Fitting a nanobody to a sulfur carrier protein

How does a binder cover a patch of greasy side chains when charged ones lie right beside it? That is the problem posed by this site on the molybdopterin synthase sulfur carrier subunit from Candidatus Hadarchaeia. Leucines, tyrosines and prolines offer surface to bury, while the neighboring lysine, arginines and glutamates need water or a polar partner.

The target sequence is: MPKVKVKYYLTFKEITGKREEEIDLNGEGTVDELLKLLIKKYGKRFESSILDENKQLSPYIRILVNEKETDTKAKLGENDVVYILFPPSGGNEVR

The starting binder, a nanobody of 112 residues, is: EVQLVESGGGLVQAGGSLRLSCVASGIDVGTSYMAWYRQPPGNERDWVATIVDEVTLYADSVKGRFTVSRDNAKNTLYLQMNSLEPEDTATYYCWDYYNKIWGQGTLVTVSS

The predicted pose of the binder on its target:
């Protein structure tokens, strides 16, 4: 089962209390499954920050794997580095 | 006290190149979460590019033409703009996500 490193910035760093974290994937090892694990671990604040009102990945969030932008269906491998970046389009915090 | 100062704007012909600078004080550019935005005349500010750690991201309209980088010794963020088009005419701002601070902006005018 792949072990991945997740890097947190801004709101996600505040919610998790961490700059980075290693996560063991137990299932299919996709970005989507990683996000489900993190939502379970960190609860409603994480969920409301990463998902929109329709329970889809917020359009303000960018996910990168090994510095390459991906969608939530991307497969994760051993030692992959996942970046969860707060919105490049400048959500409410930029205004 | 955090300050961001943009410079390097000016008049340039379409197809030309220009490099903008954002000199920071009160923060360390090398460990910051920073971005470039632009405000075309009579319009709202639009995101252009972001840099954090080893990651850079770009708006679709500038991918392949613009490059964001930084020089930690000068505590400066750069935006290299190539293949400029009249639609790139705007006031360009740098932004620090942690301190929520804008610079004063630098005007870029691209003539046909």
């Amino acid at each position: 089962m792949p072990k991945v490193k997740v890097k947190y910035y801004l709101t996600f760093k505040e919610i998790t209390g961490k700059r980075e974290e290693e996560i063991d994937l137990n299932g299919e090892g996709t970005v989507d499954e990683l996000l489900k694990l993190l939502i379970k671990k960190y609860g409603k604040r994480f969920e409301s920050s990463i998902l929109d009102e329709n329970k889809q990945l917020s359009p303000y969030i960018r996910i990168l794997v090994n510095e390459k932008e991906t969608d939530t269906k991307a497969k994760l491998g051993e030692n992959d580095v996942v970046y969860i970046l707060f919105p490049p389009s400048g959500g409410n915090e930029v205004r | 006290e955090v300050q961001l100062v943009e410079s390097g704007g000016g008049l340039v012909q379409a197809g030309g190149s220009l490099r903008l600078s954002c000199v920071a004080s009160g923060i360390d550019v090398g460990t910051s979460y920073m971005a470039w935005y632009r405000q075309p005349p009579g319009n709202e500010r639009d995101w252009v590019a972001t840099i954090v750690d080893e990651v850079t991201l770009y708006a679709d309209s500038v991918k392949g033409r613009f490059t964001v980088s930084r020089d930690n010794a000068k505590n400066t963020l750069y935006l290299q703009m190539n293949s400029l088009e009249p639609e790139d005419t705007a006031t360009y701002y740098c932004w620090d996500y942690y301190n929520k601070i804008w610079g004063q902006g630098t005007l870029v005018t691209v003539s046909s």

Residues are numbered sequentially along each chain, not by an antibody scheme. The complexes described here are computer models, and every binding outcome is a prediction drawn from them. Each trial makes one substitution in the template, meaning the best design so far, and is compared with it.

What happens with Y33->Q, in the binder's CDR1 loop? Predicted affinity falls sharply. The tyrosine lies against the target's Y9, L10 and L85 and hydrogen bonds to the backbone of its F86. Glutamine can also form hydrogen bonds, but it has no broad ring to cover nonpolar surface. The variant cannot be placed reliably on the target, so its contacts are unknown.

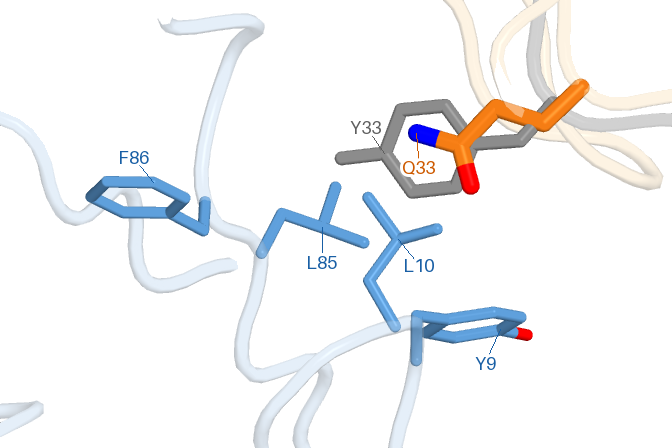
Y33->Q is shown beside the target's Y9, L10, L85 and F86, with the old side chain gray, the new one orange and target residues blue. Dashes in these pictures mark polar contacts in a single prediction; some don't hold up in repeat predictions, and the text doesn't count them.

How does Y98->N, in CDR3, fare? It ranks about the same, and the template stays. The tyrosine rests on the target's L10, which asparagine only grazes, and the binder's L57 also loses touch with the target's R62. The ring's contact appears to be worth little.

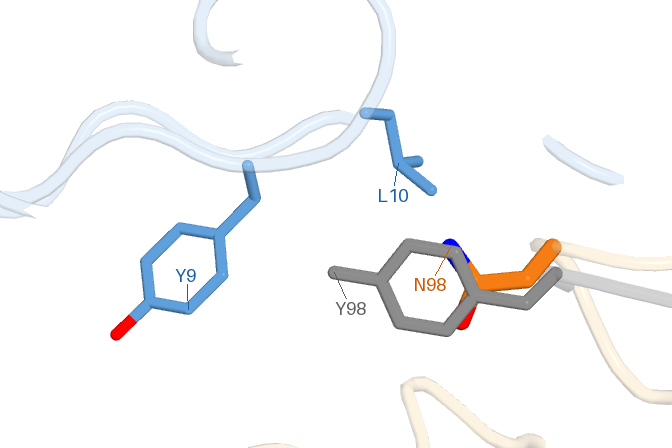
Y98->N is shown with the target's Y9 and L10.

And L57->N, in CDR2? This substitution is predicted to impair binding. Leucine spans the target's R62, L64 and L85, while asparagine keeps only R62. Nearby, the binder's V52 loses the target's L85, although the binder's V55 gains the target's E67. A polar amide is probably a poor cover for two leucines.

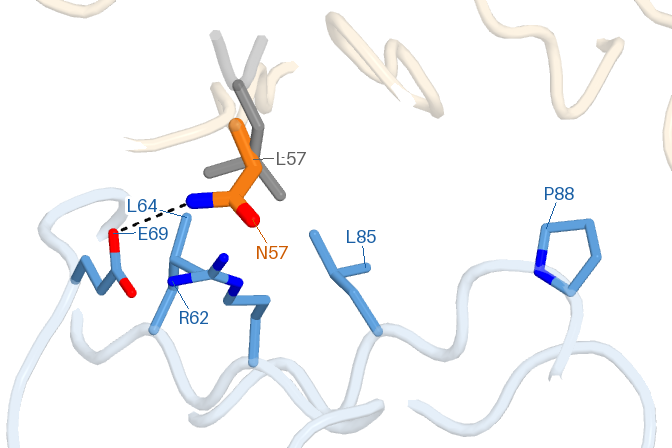
L57->N is shown among the target's R62, L64, E69, L85 and P88.

What about T56->S, next door in CDR2? It is predicted to improve binding and becomes the template. Threonine has no consistent contact with the target, and serine just brushes the target's L64. The binder's V55 gains the target's E67, while the binder's W95 loses the target's V94. These shifts do not clearly explain the gain, though removing a methyl group may let the loop settle differently.

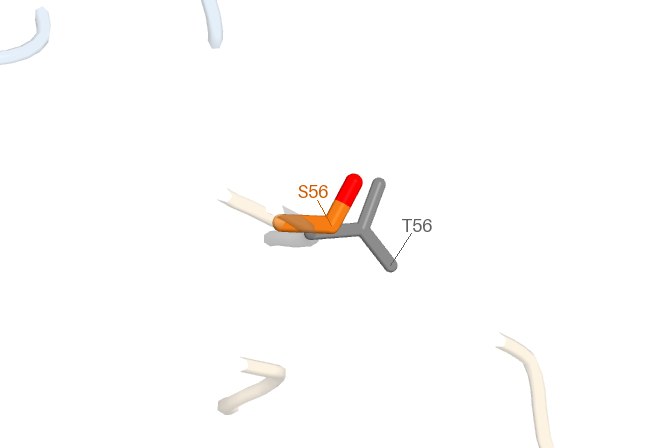
T56->S is shown with no target residue near enough to draw.

Back in CDR1, what does Y33->T do? It ranks far worse than the template. Threonine keeps a hydroxyl, but on a much shorter side chain, and it holds neither the ring's contacts with the target's Y9, L10 and L85 nor the hydrogen bond to F86. The binder's Y98 also comes away from the target's L10. A hydroxyl seems of little use without the ring that gives it reach.

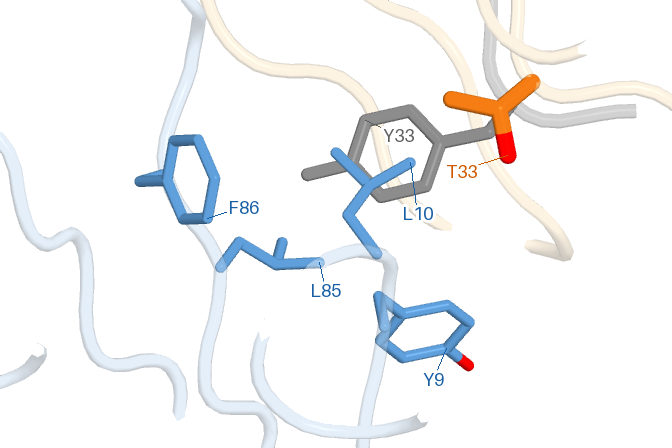
Y33->T is shown with the target's Y9, L10, L85 and F86.

What follows from L57->V in CDR2? Predicted affinity rises, and the valine joins S56 in the template. It meets the same target residues as leucine did, R62, L64 and L85, so the contacts alone do not account for the difference. Plausibly a shorter, less flexible side chain covers this nonpolar patch with less strain.

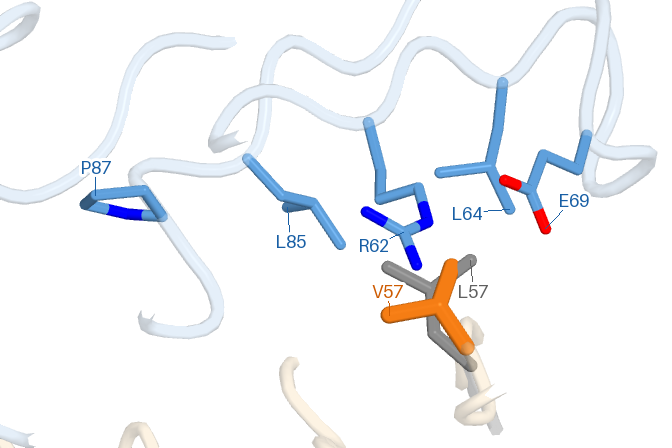
L57->V is shown among the target's R62, L64, E69, L85 and P87.

How does V55->L, in the same loop, compare? It is predicted to diminish binding. Valine sits against the target's L64, E67 and Y83, and leucine trades L64 for L85. The binder's E54 loses its salt bridge to the target's K7, and the binder's V57 loses the target's R62. The extra bulk may displace the neighbors on both sides.

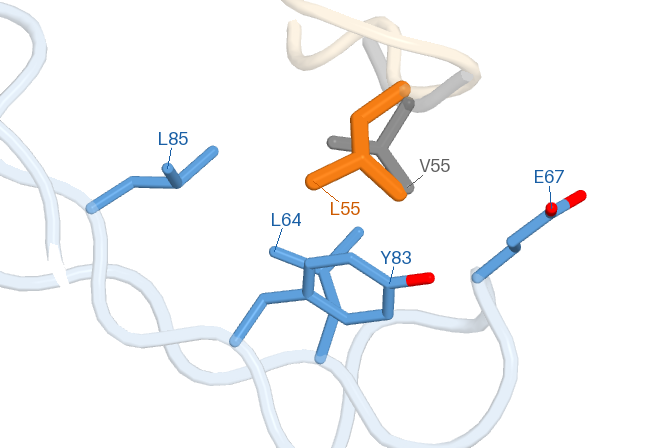
V55->L is shown with the target's L64, E67, Y83 and L85.

Does Y97->F, in CDR3, change anything? Predicted affinity holds steady, so the tyrosine stays. Phenylalanine keeps the contact with the target's L10 and adds one with its P88. Neither the missing hydroxyl nor the added contact appears to count for much.

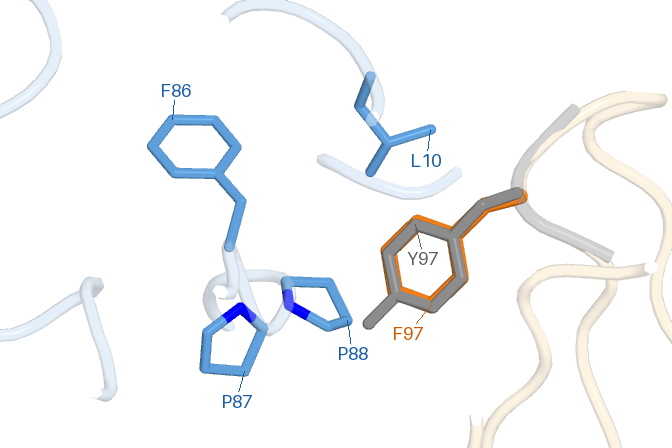
Y97->F is shown with the target's L10, F86, P87 and P88.

What of Y97->H at the same position? This variant ranks level with the template and is not kept. Histidine also retains the target's L10 and reaches its P88. A smaller, more polar ring does as well as tyrosine, which suggests that this spot has no strong need for a greasy side chain.

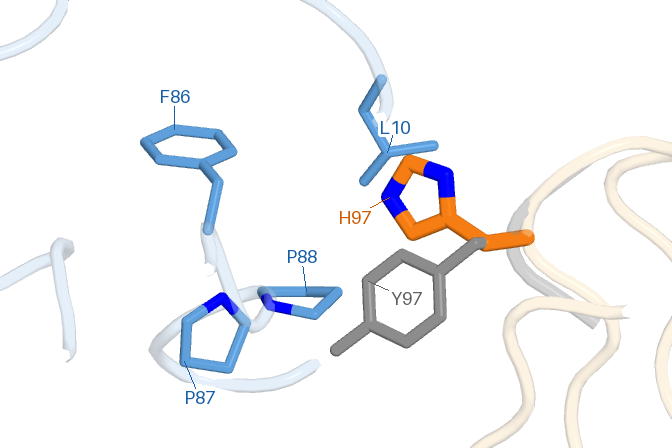
Y97->H is shown with the target's L10, F86, P87 and P88.

Where does V57->Y, in CDR2, lead? Predicted affinity falls. Tyrosine keeps the target's R62 and L85, gives up L64, and extends to F86 and P87. Both it and the binder's Y97 now hydrogen bond to the backbone of the target's F86, but the binder's V52 loses the target's L85. The large ring probably disturbs the close fit over the target's leucines, and new hydrogen bonds do not make up for that.

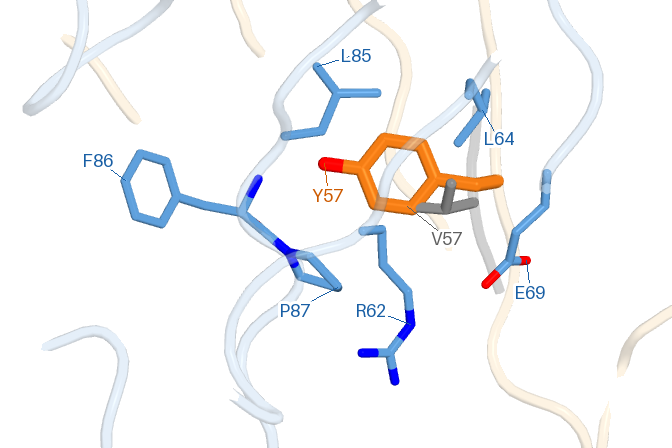
V57->Y is shown among the target's R62, L64, E69, L85, F86 and P87.

What does a charge do in CDR3, with Y98->D? Binding is predicted to be essentially unchanged, and the template stands. Aspartate only skims the target's L10, where tyrosine leaned on it. Since asparagine behaves similarly, this position probably lies at the rim of the interface, where water can still reach a polar group.

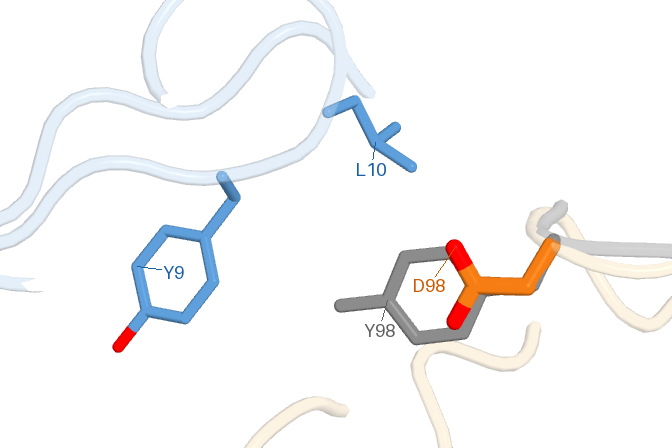
Y98->D is shown with the target's Y9 and L10.

How about V55->I in CDR2? It ranks worse. Isoleucine keeps valine's contacts with the target's L64, E67 and Y83 and adds L85, but the binder's V57 and W102 lose the target's R62 and V94, respectively. Leucine here also separates the binder's V57 from the target's R62, so one extra carbon seems too much, however it is branched.

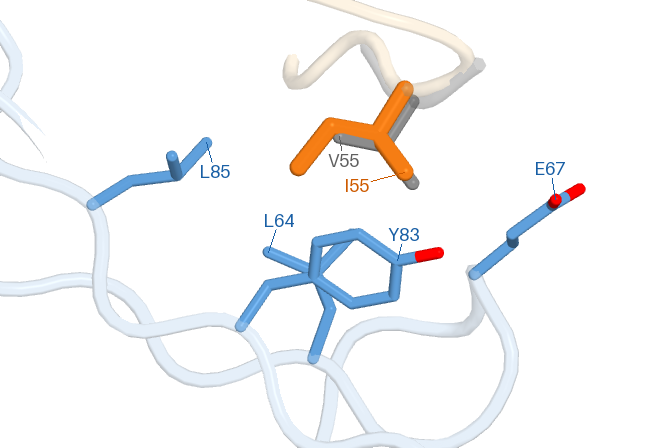
V55->I is shown with the target's L64, E67, Y83 and L85.

What is the effect of V57->D, beside the target's arginine? It is predicted to impair binding severely. Aspartate forms a salt bridge with the target's R62 but gives up valine's contacts with L64 and L85, and the binder's V52 loses that L85 too. Asparagine at this position loses the same leucine contacts. Placing a charge by nonpolar surface likely adds a penalty that the salt bridge cannot repay.

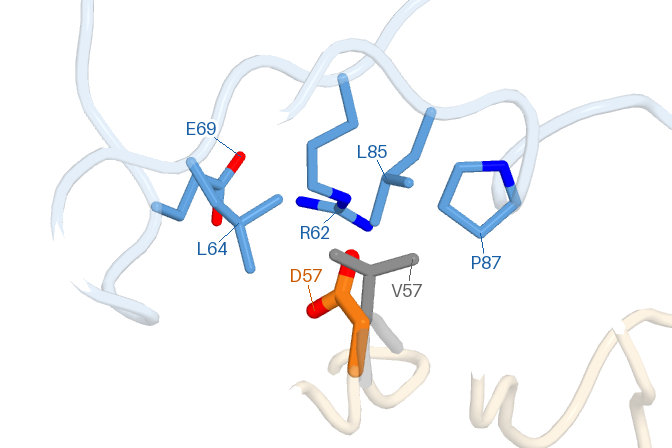
V57->D is shown among the target's R62, L64, E69, L85 and P87.

Does M34->I, in CDR1, make a difference? It is predicted to diminish binding. Neither methionine nor isoleucine makes a lasting contact with the target, so the interface offers no explanation. This residue usually points into a nanobody's core, and a change in its shape could shift the binder's adjacent Y33.

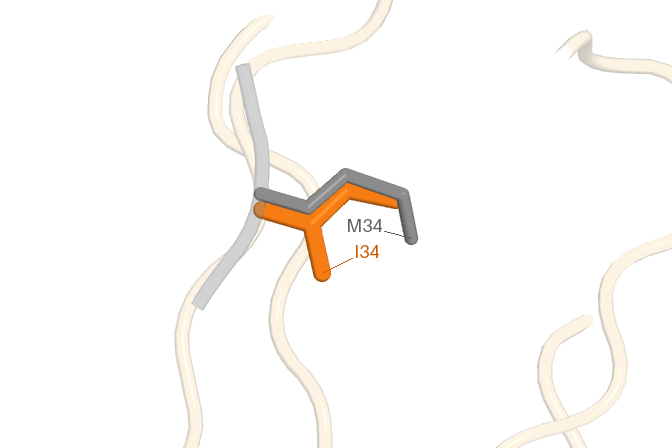
M34->I is shown with no target residue near enough to draw.

What happens when Y33->G removes a CDR1 side chain altogether? Predicted affinity drops steeply. The contacts with the target's Y9, L10 and L85 disappear, as does the hydrogen bond to F86. The binder's W47, V52 and W102 lose the target's P88, L85 and V94, respectively, although the binder's Y37 gains a hydrogen bond to the backbone of that P88. Taken with glutamine and threonine, this suggests that the tyrosine anchors the whole arrangement.

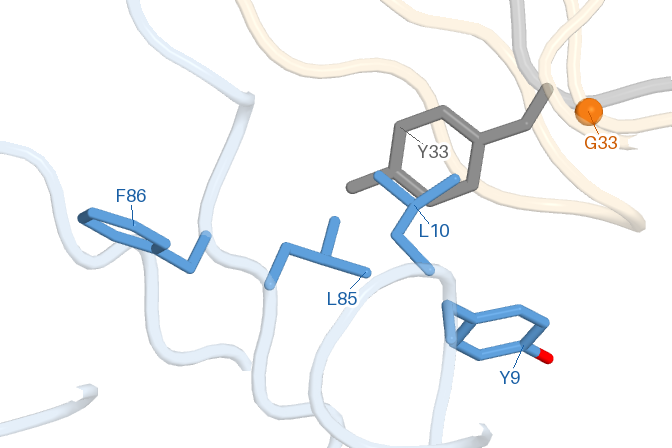
Y33->G is shown with the target's Y9, L10, L85 and F86.

And what does Y97->S do in CDR3? It ranks about even with the template, which is retained. Serine still touches the target's L10. The binder's Y37 gains a hydrogen bond to the backbone of the target's P88, while the binder's Y33 loses the target's L85. Position 97 apparently does not need a ring at all.

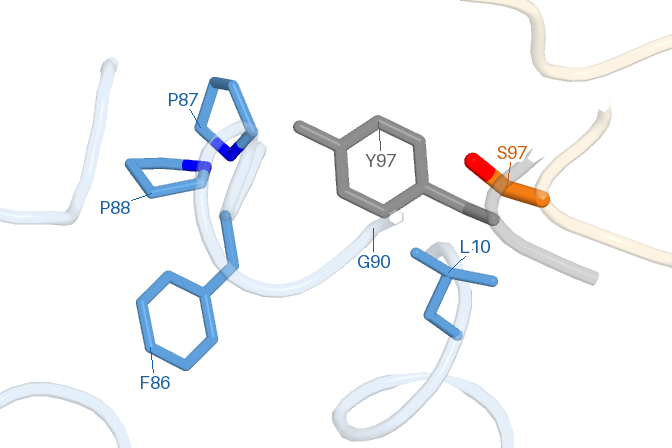
Y97->S is shown with the target's L10, F86, P87, P88 and G90.

How does V52->P, in CDR2, turn out? It is predicted to diminish binding greatly. Proline meets the target's Y9 and L85 just as valine does, but its surroundings change. The binder's D53 gains a salt bridge with the target's K7, the binder's E54 moves away from the like-charged target residue E67, and the binder's Y33 loses the target's L85. The charge changes look favorable, so the likelier cause is that proline, with its constrained backbone and missing amide hydrogen, distorts the loop.

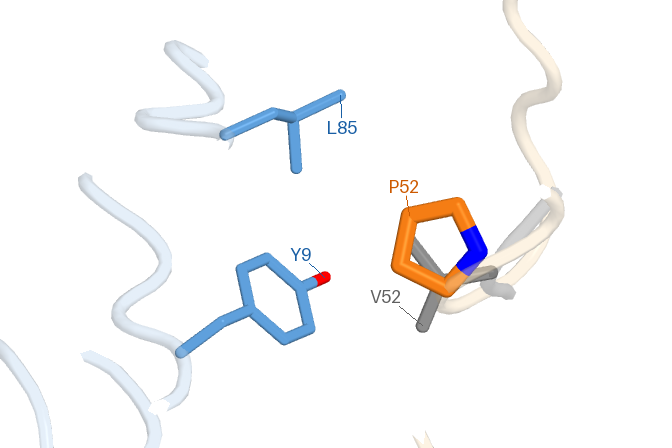
V52->P is shown with the target's Y9 and L85.

The best design overall carries T56->S and L57->V. It ranks far better than the starting nanobody, and its modeled interface is moderately confident.

Its sequence is: EVQLVESGGGLVQAGGSLRLSCVASGIDVGTSYMAWYRQPPGNERDWVATIVDEVSVYADSVKGRFTVSRDNAKNTLYLQMNSLEPEDTATYYCWDYYNKIWGQGTLVTVSS

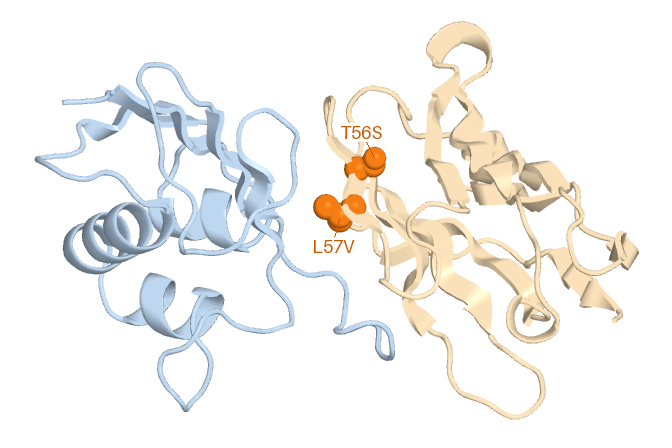
The whole final complex is shown with the target pale blue, the binder pale orange and the side chains that differ from the start as orange spheres.

So what does this target want from a binder? The predictions favor tyrosine at binder position 33, covering the target's Y9, L10 and L85 and hydrogen bonding to the backbone of F86. Beside it they favor compact nonpolar side chains, with valines at binder positions 52, 55 and 57 covering the target's Y9, L64, Y83 and L85. Serine is preferred to threonine at binder position 56, and methionine to isoleucine at 34, though neither has much direct contact.

Around this center, the binder's D53 hydrogen bonds to the target's Y9, the binder's E54 pairs with the target's K7 and Y83, and the binder's K63 forms a salt bridge with the target's E69. The binder's Y37, W47, W95 and W102 meet the target's C-terminal stretch at P88 and V94. No trial tests these residues. Binder positions 97 and 98 tolerate every replacement tried, including small polar ones.

The predictions argue against small or polar replacements for the binder's Y33, proline at 52, extra bulk at 55, and a polar, charged or large aromatic side chain at 57. On this site they favor a close fit over the target's leucines above an added hydrogen bond or salt bridge that disturbs it.